Designing a minibinder against acylphosphatase

Target sequence: MEKSSILAYVHGMVQGVGFRFFTHRTASALGLSGYVKNLPDGRVEVVAEGPRDKLEELVQRLKEGPGGGEVEDVQVEWKSYKNRFDGFSIERSIF

Starting binder sequence: MPFSEEEMKRLAELGRELVKKYSGEKDLQKLYDMVAEDIKERGVPKEALRIVASAAEDELIKMGATAEDMAYMARRYFQLPRELP

Here is the predicted structure of the unmutated complex.
């Protein structure tokens, strides 16, 4: 099974709306490792690693979002798997 | 116009303090209603709302917010005014 990594930037009304919790639950259920964090500019950053088919599923779910219609865009960069993480974490908001 | 680092820290602290202010309420959805009404009364600017709400979210996660609670909070968030003074 091919493993890969993504760096995704999520645009929209995505902070303060449970998006990081939704992402954590989704990524954890898919067996992915990485993190989700709020950026000061209002975007959400998602880094995830694992099987490519599960990463593709995560990306689709990020586009849908927890409530639908809150996500405006998801920019995804595909990268080599590097096994950088143990589990999937929510980073606390640091503004 | 973006907030300075210091302004963002103050807004995040406001979010945390609002949750603590109403923390006697054990129903986290009702607690968030109280927080949302307090935010509305203050007239928090649109950009500041995301910072305040994000910090409040961090506190509610610590208090054991469930997926259902977070879904409720998201729906309530979209009801807050977006054209604040």
């Amino acid at each position: 099974m091919e493993k890969s990594s993504i760096l995704a930037y999520v645009h929209g009304m995505v902070q303060g709306v449970g998006f990081r919790f939704f992402t954590h639950r989704t990524a954890s259920a898919l067996g992915l490792s990485g993190y989700v964090k709020n950026l000061p500019d209002g975007r959400v950053e998602v880094v995830a690693e694992g099987p490519r088919d599960k990463l593709e599923e995560l990306v689709q779910r990020l586009k849908e979002g927890p409530g639908g219609g809150e996500v405006e865009d998801v920019q995804v960069e595909w990268k080599s798997y590097k096994n950088r993480f143990d589990g999937f974490s929510i980073e606390r908001s640091i503004f | 116009m973006p907030f300075s680092e210091e302004e963002m820290k103050r807004l995040a602290e406001l979010g945390r303090e609002l949750v603590k202010k109403y923390s006697g309420e054990k129903d986290l959805q009702k607690l968030y209603d109280m927080v949302a009404e307090d935010i509305k009364e203050r007239g928090v600017p649109k950009e500041a709302l995301r910072i305040v709400a994000s910090a409040a979210e961090d506190e509610l996660i610590k208090m054991g917010a469930t997926a259902e609670d977070m879904a409720y909070m998201a729906r309530r968030y979209f009801q807050l005014p977006r054209e604040l003074p």

All structures and outcomes here are predicted by computer, and none has been measured in an experiment.

1. Binder Arg50, in helix 3, hydrogen-bonds to target Gln15 and the Pro40 backbone and rests against Gly42. What does mutating Arg50 to His do? The modelled interface deteriorates. Histidine keeps the bond to Pro40 and still touches Gln15, but no longer hydrogen-bonds to it, probably because the shorter side chain cannot bridge both partners. The starting sequence remains the working design.

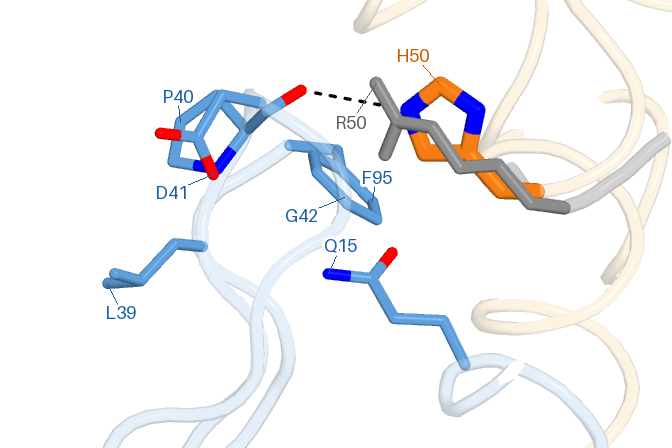
Binder Arg50 to His near target Gln15, Pro40 and Gly42, with the old side chain gray, the new one orange and target residues blue. Only one of the repeated predictions is pictured each time, with dashes for its possible hydrogen bonds; only those that persist from model to model count as bonds in the text.

2. In helix 4, binder Phe78 lies against target Val17. What follows from mutating Phe78 to His? The modelled interface improves greatly, and His78 enters the working design. Histidine only grazes target Met13 and Gly68. A smaller, more polar ring may suit this spot, but such light contacts do not explain the size of the gain.

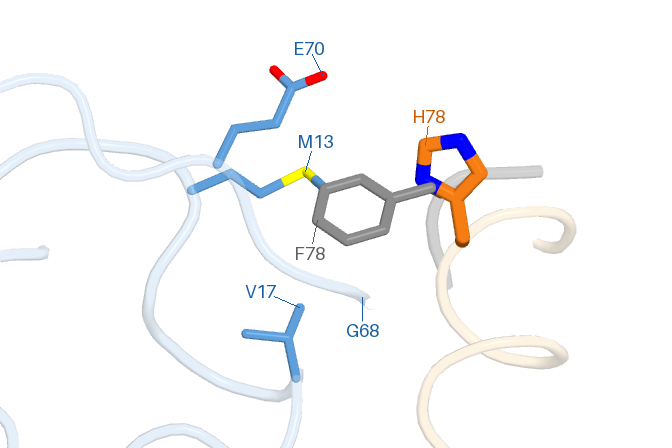
Binder Phe78 to His, with target Met13, Val17, Gly68 and Glu70.

3. How does the design respond to mutating Arg50 to Asn, at the binder position that spans target Gln15, Pro40 and Gly42? The modelled interface deteriorates sharply, so arginine stays. Asparagine hydrogen-bonds to Gln15 but loses the other two contacts. Like histidine, it makes only part of arginine's connection, which again suggests that reach matters.

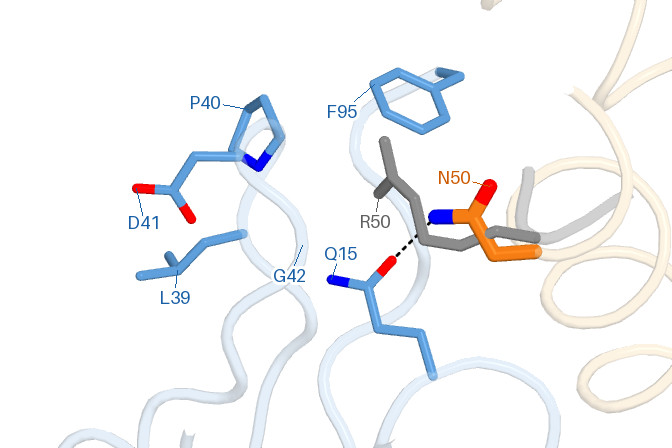
Binder Arg50 to Asn, with target Gln15, Pro40 and Gly42.

4. Glutamine is one carbon longer than asparagine. What does mutating binder Arg50 to Gln do at the same link to target Gln15 and Pro40? It brings a large deterioration in the modelled interface and is dropped. The binder can no longer be placed reliably, so there are no new contacts to interpret. Arginine's length and branched, charged tip may both be needed.

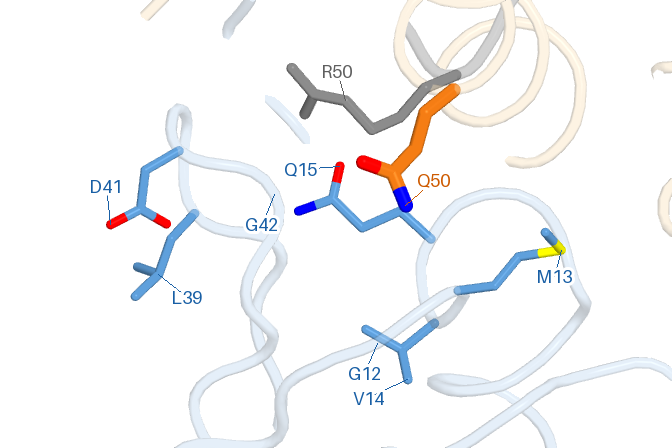
Binder Arg50 to Gln, with target Met13, Gln15, Leu39 and Gly42.

5. Binder Ile61, in helix 3, touches target Phe21. What is the effect of mutating Ile61 to Leu, its isomer? The modelled interface deteriorates, and isoleucine is retained. Leucine meets target Ile90 instead, while binder Met8 loses contact with target Phe95. Since the two side chains are equal in size and both nonpolar, their branching probably makes the difference.

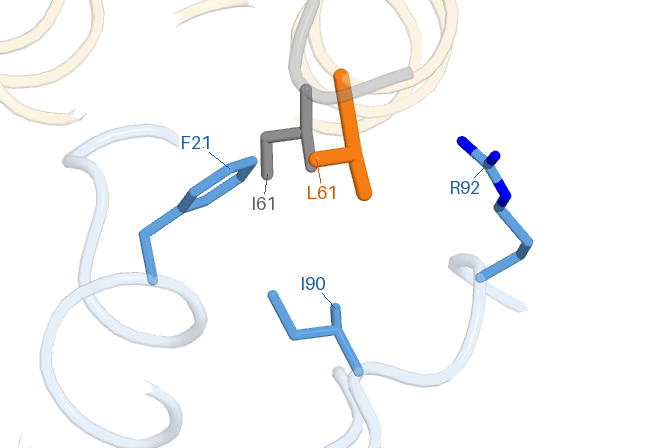
Binder Ile61 to Leu, with target Phe21, Ile90 and Arg92.

6. Binder Pro81, in helix 4, has no consistent contact with the target. What comes of mutating Pro81 to Leu? The modelled interface improves, and Leu81 joins His78 in the working design. Leucine reaches target Met13. Binder Glu57 also gains hydrogen bonds to the backbone of target Gly16 and Val17, and binder Met73 meets that valine. The new hydrophobic contact probably helps, and removing proline may also steady the helix.

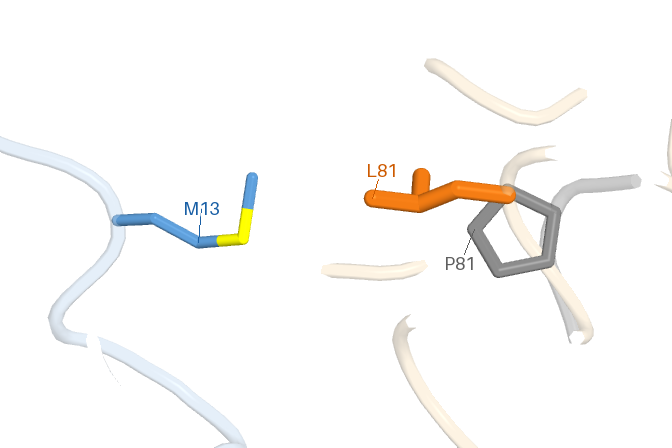
Binder Pro81 to Leu, with target Met13.

7. Binder Ala74, also in helix 4, sits against target Val17 and Gly68. How does mutating Ala74 to Met turn out? The modelled interface deteriorates, so alanine remains. Methionine touches Val17 but not Gly68, and binder Glu57 loses its bond to target Gly16. The longer side chain may disturb a close fit between the helix and the target's loops.

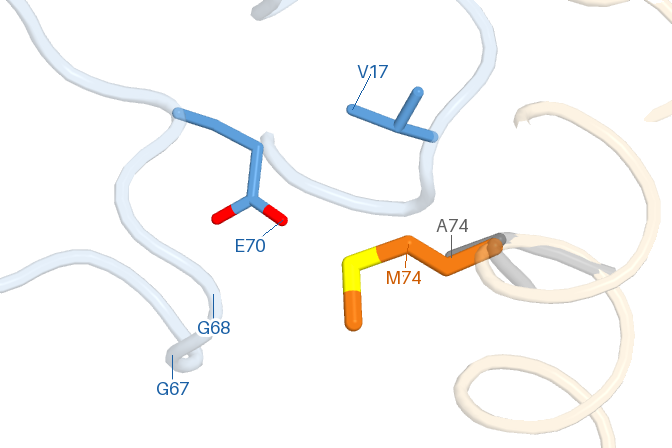
Binder Ala74 to Met, with target Val17, Gly68 and Glu70.

8. Binder Glu57, in helix 3, hydrogen-bonds to the backbone of target Gly16, Val17 and Gly18 and forms a salt bridge with Arg20. What happens on mutating Glu57 to Lys? The modelled interface deteriorates severely, and the mutation is discarded. No dependable arrangement of the complex emerges. A positive charge is probably repelled by Arg20, and lysine's charged tip cannot accept hydrogen bonds from backbone NH groups.

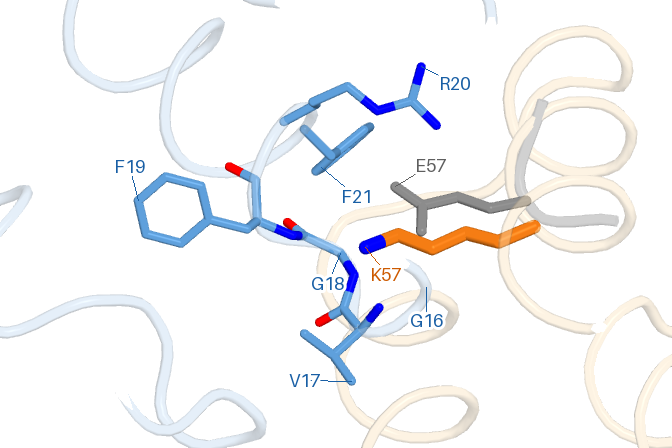
Binder Glu57 to Lys, overlaid on the earlier design's pose, with target Gly16 through Phe21.

9. Binder Lys9, in helix 1, contacts target Phe95, while binder Ile61 now only brushes target Phe21 and Ile90. What if the design combines Lys9 to Leu with Ile61 to Phe? The modelled interface deteriorates, and neither is kept. Leu9 still meets Phe95, and Phe61 lies against both Phe21 and Ile90, but binder Glu57 loses its bond to target Gly16. Added bulk may shift the binder, though neither mutation can be blamed individually.

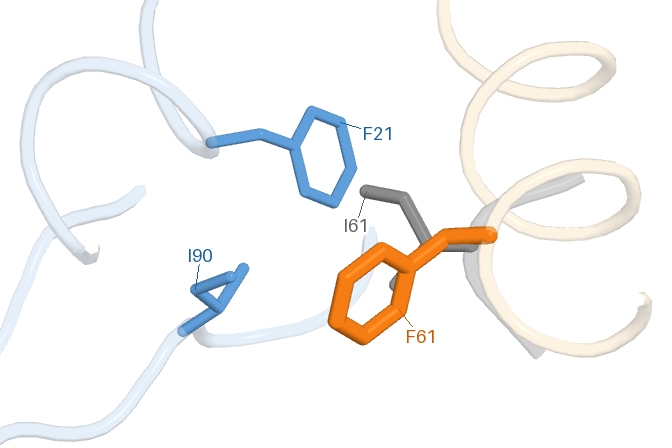
Binder Ile61 to Phe, with target Phe21 and Ile90.

10. Binder Ala65, in a loop, lightly touches target Phe21. What does mutating Ala65 to Glu bring? The modelled interface deteriorates greatly, leaving the working design as it is. Glutamate makes the same faint contact. Elsewhere some contacts form and others break, including the bond from binder Glu57 to target Gly16, but these shifts do not clearly account for so large a loss.

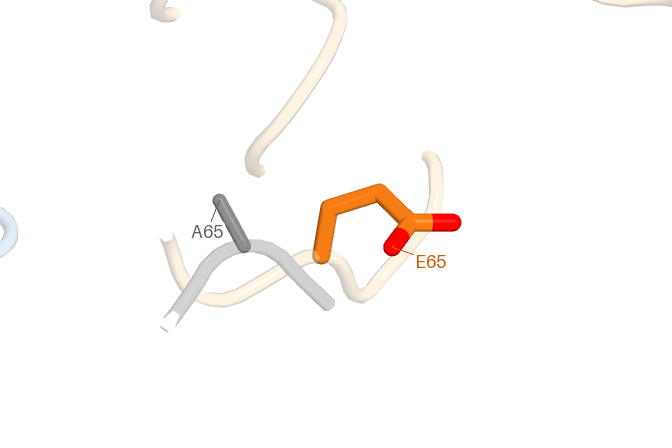
Binder Ala65 to Glu, with the old binder overlaid on the new pose and no target residue near enough to draw.

11. Binder Tyr77, in helix 4, lies across target Met13, Gly16 and Val17. How does the design fare on mutating Tyr77 to Met? Its modelled interface deteriorates, and tyrosine stays. Methionine touches the same residues, but binder Glu57 loses its bonds to target Gly16 and Val17. A rigid ring may support this target loop better than a flexible chain does.

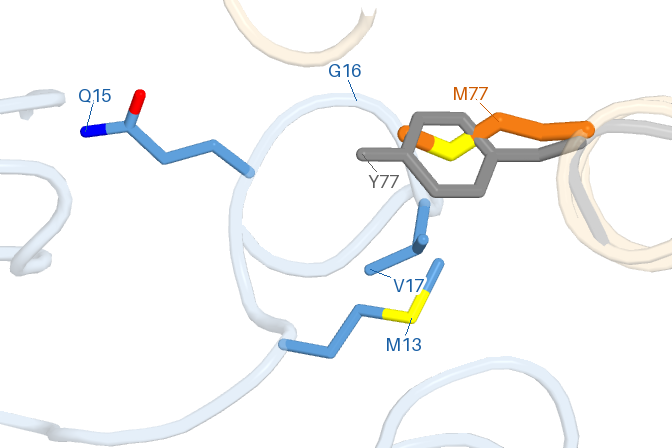
Binder Tyr77 to Met, with target Met13, Gly16 and Val17.

12. Mutating binder Glu57 to Asp keeps the charge that faces target Gly16, Val17, Gly18 and Arg20, on a shorter side chain. What results? The modelled interface deteriorates, so glutamate is retained. Aspartate merely skims the loop, making neither the backbone hydrogen bonds nor the salt bridge. The carboxylate apparently needs glutamate's extra carbon to reach its partners.

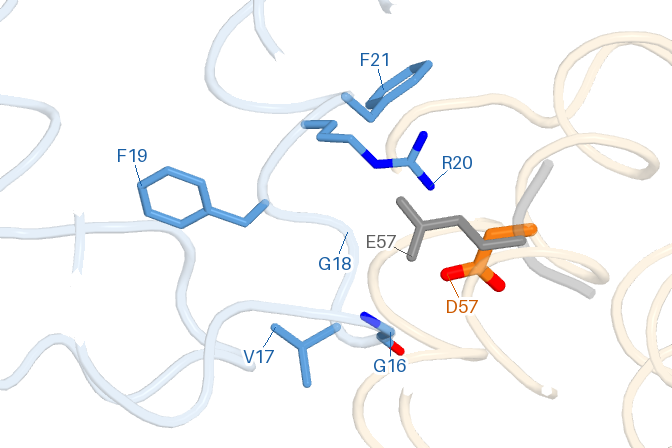
Binder Glu57 to Asp, with target Gly16, Val17, Gly18 and Arg20.

13. Mutating binder Glu57 to Gln keeps the length and removes the charge. What does that do beside the same target loop and Arg20? The deterioration in the modelled interface is large, and glutamate again stays. Glutamine bonds to the backbone of target Gly16, but the bonds to Val17 and Gly18 and the salt bridge disappear. Together, the variants suggest that this site needs both negative charge and reach.

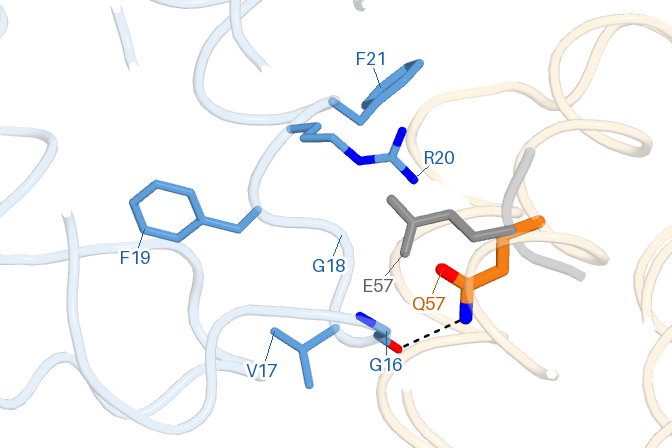
Binder Glu57 to Gln, with target Gly16, Val17, Gly18 and Arg20.

14. What about mutating binder Tyr77 to His, which puts a different ring against target Met13, Gly16 and Val17? The modelled interface is about as good as before, and the working design keeps tyrosine. Histidine loses Met13 but stays against Gly16 and Val17 and adds a hydrogen bond to the Gly16 backbone. Gains and losses may cancel, and the contrast with methionine fits a preference for a ring.

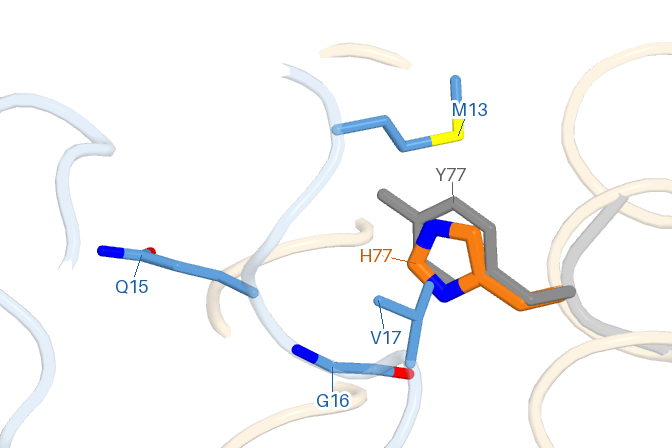
Binder Tyr77 to His, with target Met13, Gly16 and Val17.

15. Binder Ala74 touches target Val17 and Gly68, and binder Tyr77 covers target Met13, Gly16 and Val17. What is the joint effect of Ala74 to Leu and Tyr77 to Phe? The modelled interface deteriorates steeply, and both are dropped. Each position keeps its partners, yet binder Glu57 loses its salt bridge to target Arg20 and its contacts with Gly16. Crowding at position 74 would agree with design 7, but losing the tyrosine hydroxyl could also contribute.

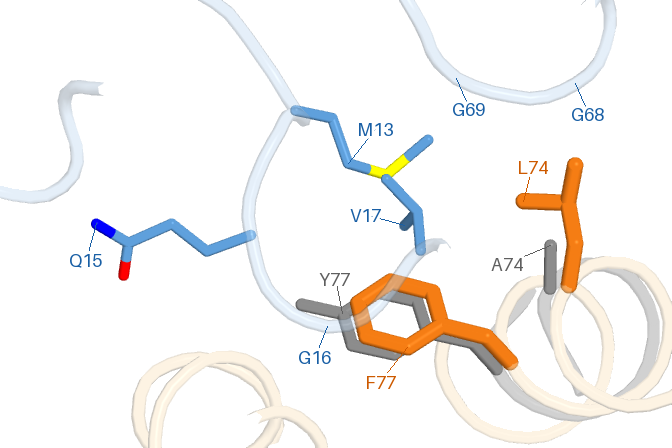
Binder Ala74 to Leu and Tyr77 to Phe, with target Met13, Gly16, Val17 and Gly68.

16. Binder Lys9 rests against target Phe95. What does mutating Lys9 to Gln do? The modelled interface holds roughly steady, and the working design is unchanged. Glutamine hydrogen-bonds to the Phe95 backbone in place of lysine's packing contact, apparently an even trade.

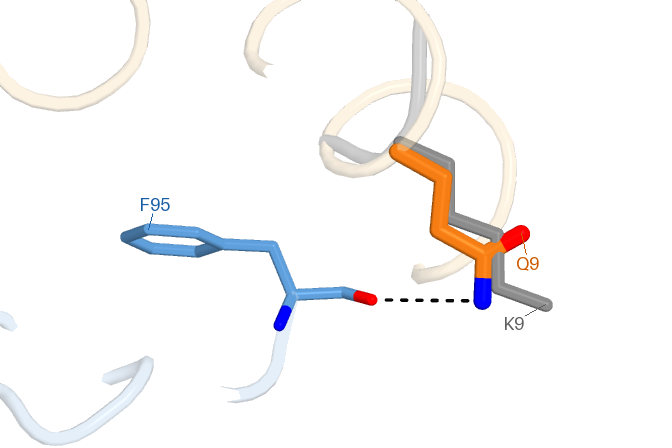
Binder Lys9 to Gln, with target Phe95.

17. Binder Asp58, in helix 3, forms a salt bridge with target Arg20, touches Arg92 and hydrogen-bonds to the backbone and side chain of Ser93. What happens when Asp58 to Ile is paired with Lys9 to Gln, at the contact with target Phe95? The modelled interface improves, and the working design takes both. Ile58 lies against Arg20, giving up aspartate's polar bonds, and Gln9 grazes target Ile94. Binder Glu5 and Ala12 now touch Ile94, and binder Arg16 bonds to its backbone, although binder Glu57 loses its bonds to target Gly16 and Val17. Since Gln9 alone makes little difference, the gain probably comes from Ile58 or the combination, perhaps by letting the target's tail settle against helix 1.

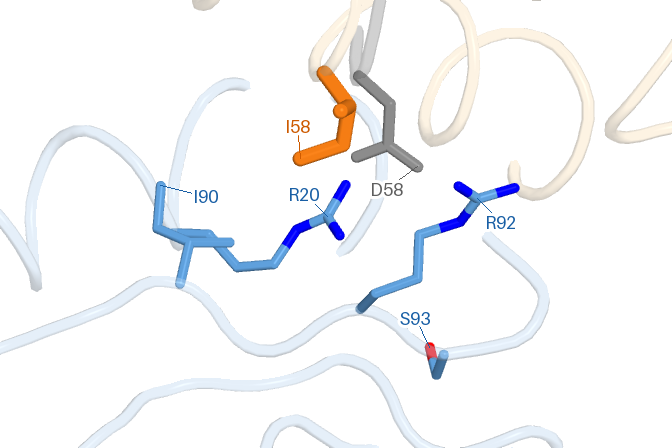
Binder Asp58 to Ile, with target Arg20, Arg92 and Ser93.

18. Binder Ile58 touches target Arg20, while binder Lys62, further along helix 3, has no lasting target contact. What follows from Ile58 to Asp together with Lys62 to Gln? The modelled interface comes out about level, so neither is adopted. Asp58 recovers its bonds to target Arg20 and Ser93, and target Arg92 gains a hydrogen bond from binder Gln62 and a salt bridge from binder Glu59. Meanwhile, binder Glu5, Ala12 and Arg16 release target Ile94. These seem to be comparable ways of holding the target's tail.

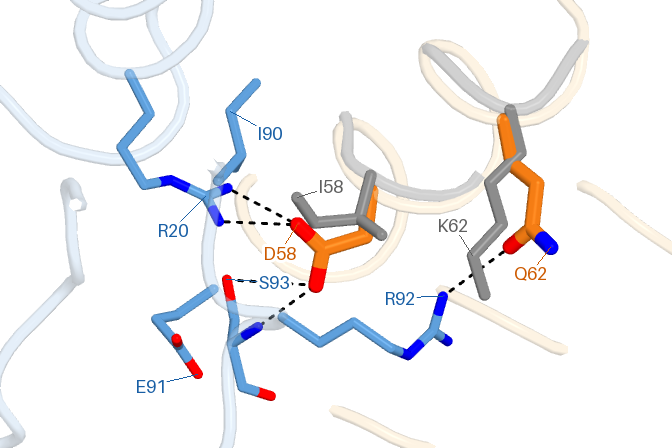
Binder Ile58 to Asp and Lys62 to Gln, with target Arg20, Arg92 and Ser93.

The best overall is design 17, which carries Lys9 to Gln, Asp58 to Ile, Phe78 to His and Pro81 to Leu. Its modelled interface is greatly improved over the start and is predicted with confidence.

Final binder sequence: MPFSEEEMQRLAELGRELVKKYSGEKDLQKLYDMVAEDIKERGVPKEALRIVASAAEIELIKMGATAEDMAYMARRYHQLLRELP

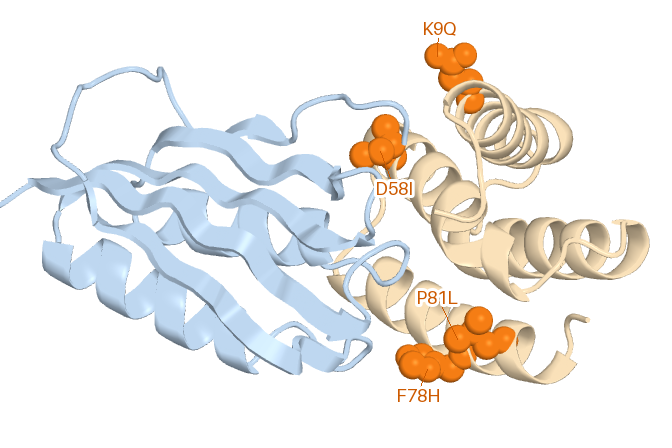
The whole final complex, with the target pale blue, the binder pale orange and the side chains that differ from the start as orange spheres.

The predictions favor a binder that holds the target's Gln15 to Arg20 stretch with two long, charged side chains from helix 3. Binder Arg50 bridges target Gln15 and Pro40, and binder Glu57 meets the loop backbone and target Arg20. Between them, binder Ser54, never varied, hydrogen-bonds to target Gly16 and Asn38. Isoleucine is the preferred residue tried at binder position 61, beside target Phe21.

On helix 4, they favor a small alanine at 74, a ring such as tyrosine or histidine at 77, histidine at 78 and a hydrophobic leucine at 81. In the final model, binder Tyr77, His78 and Leu81 all touch target Met13, and His78 also bonds to the backbone of target Gly68. The target's tail allows more choice: with Gln9 in the binder, Ile58 and the polar pair of Asp58 and Gln62 do about equally well.

The predictions disfavor shortening or neutralizing binder Arg50 or Glu57, reversing the charge at 57, adding bulk at 74, and placing methionine at 77 or glutamate at 65.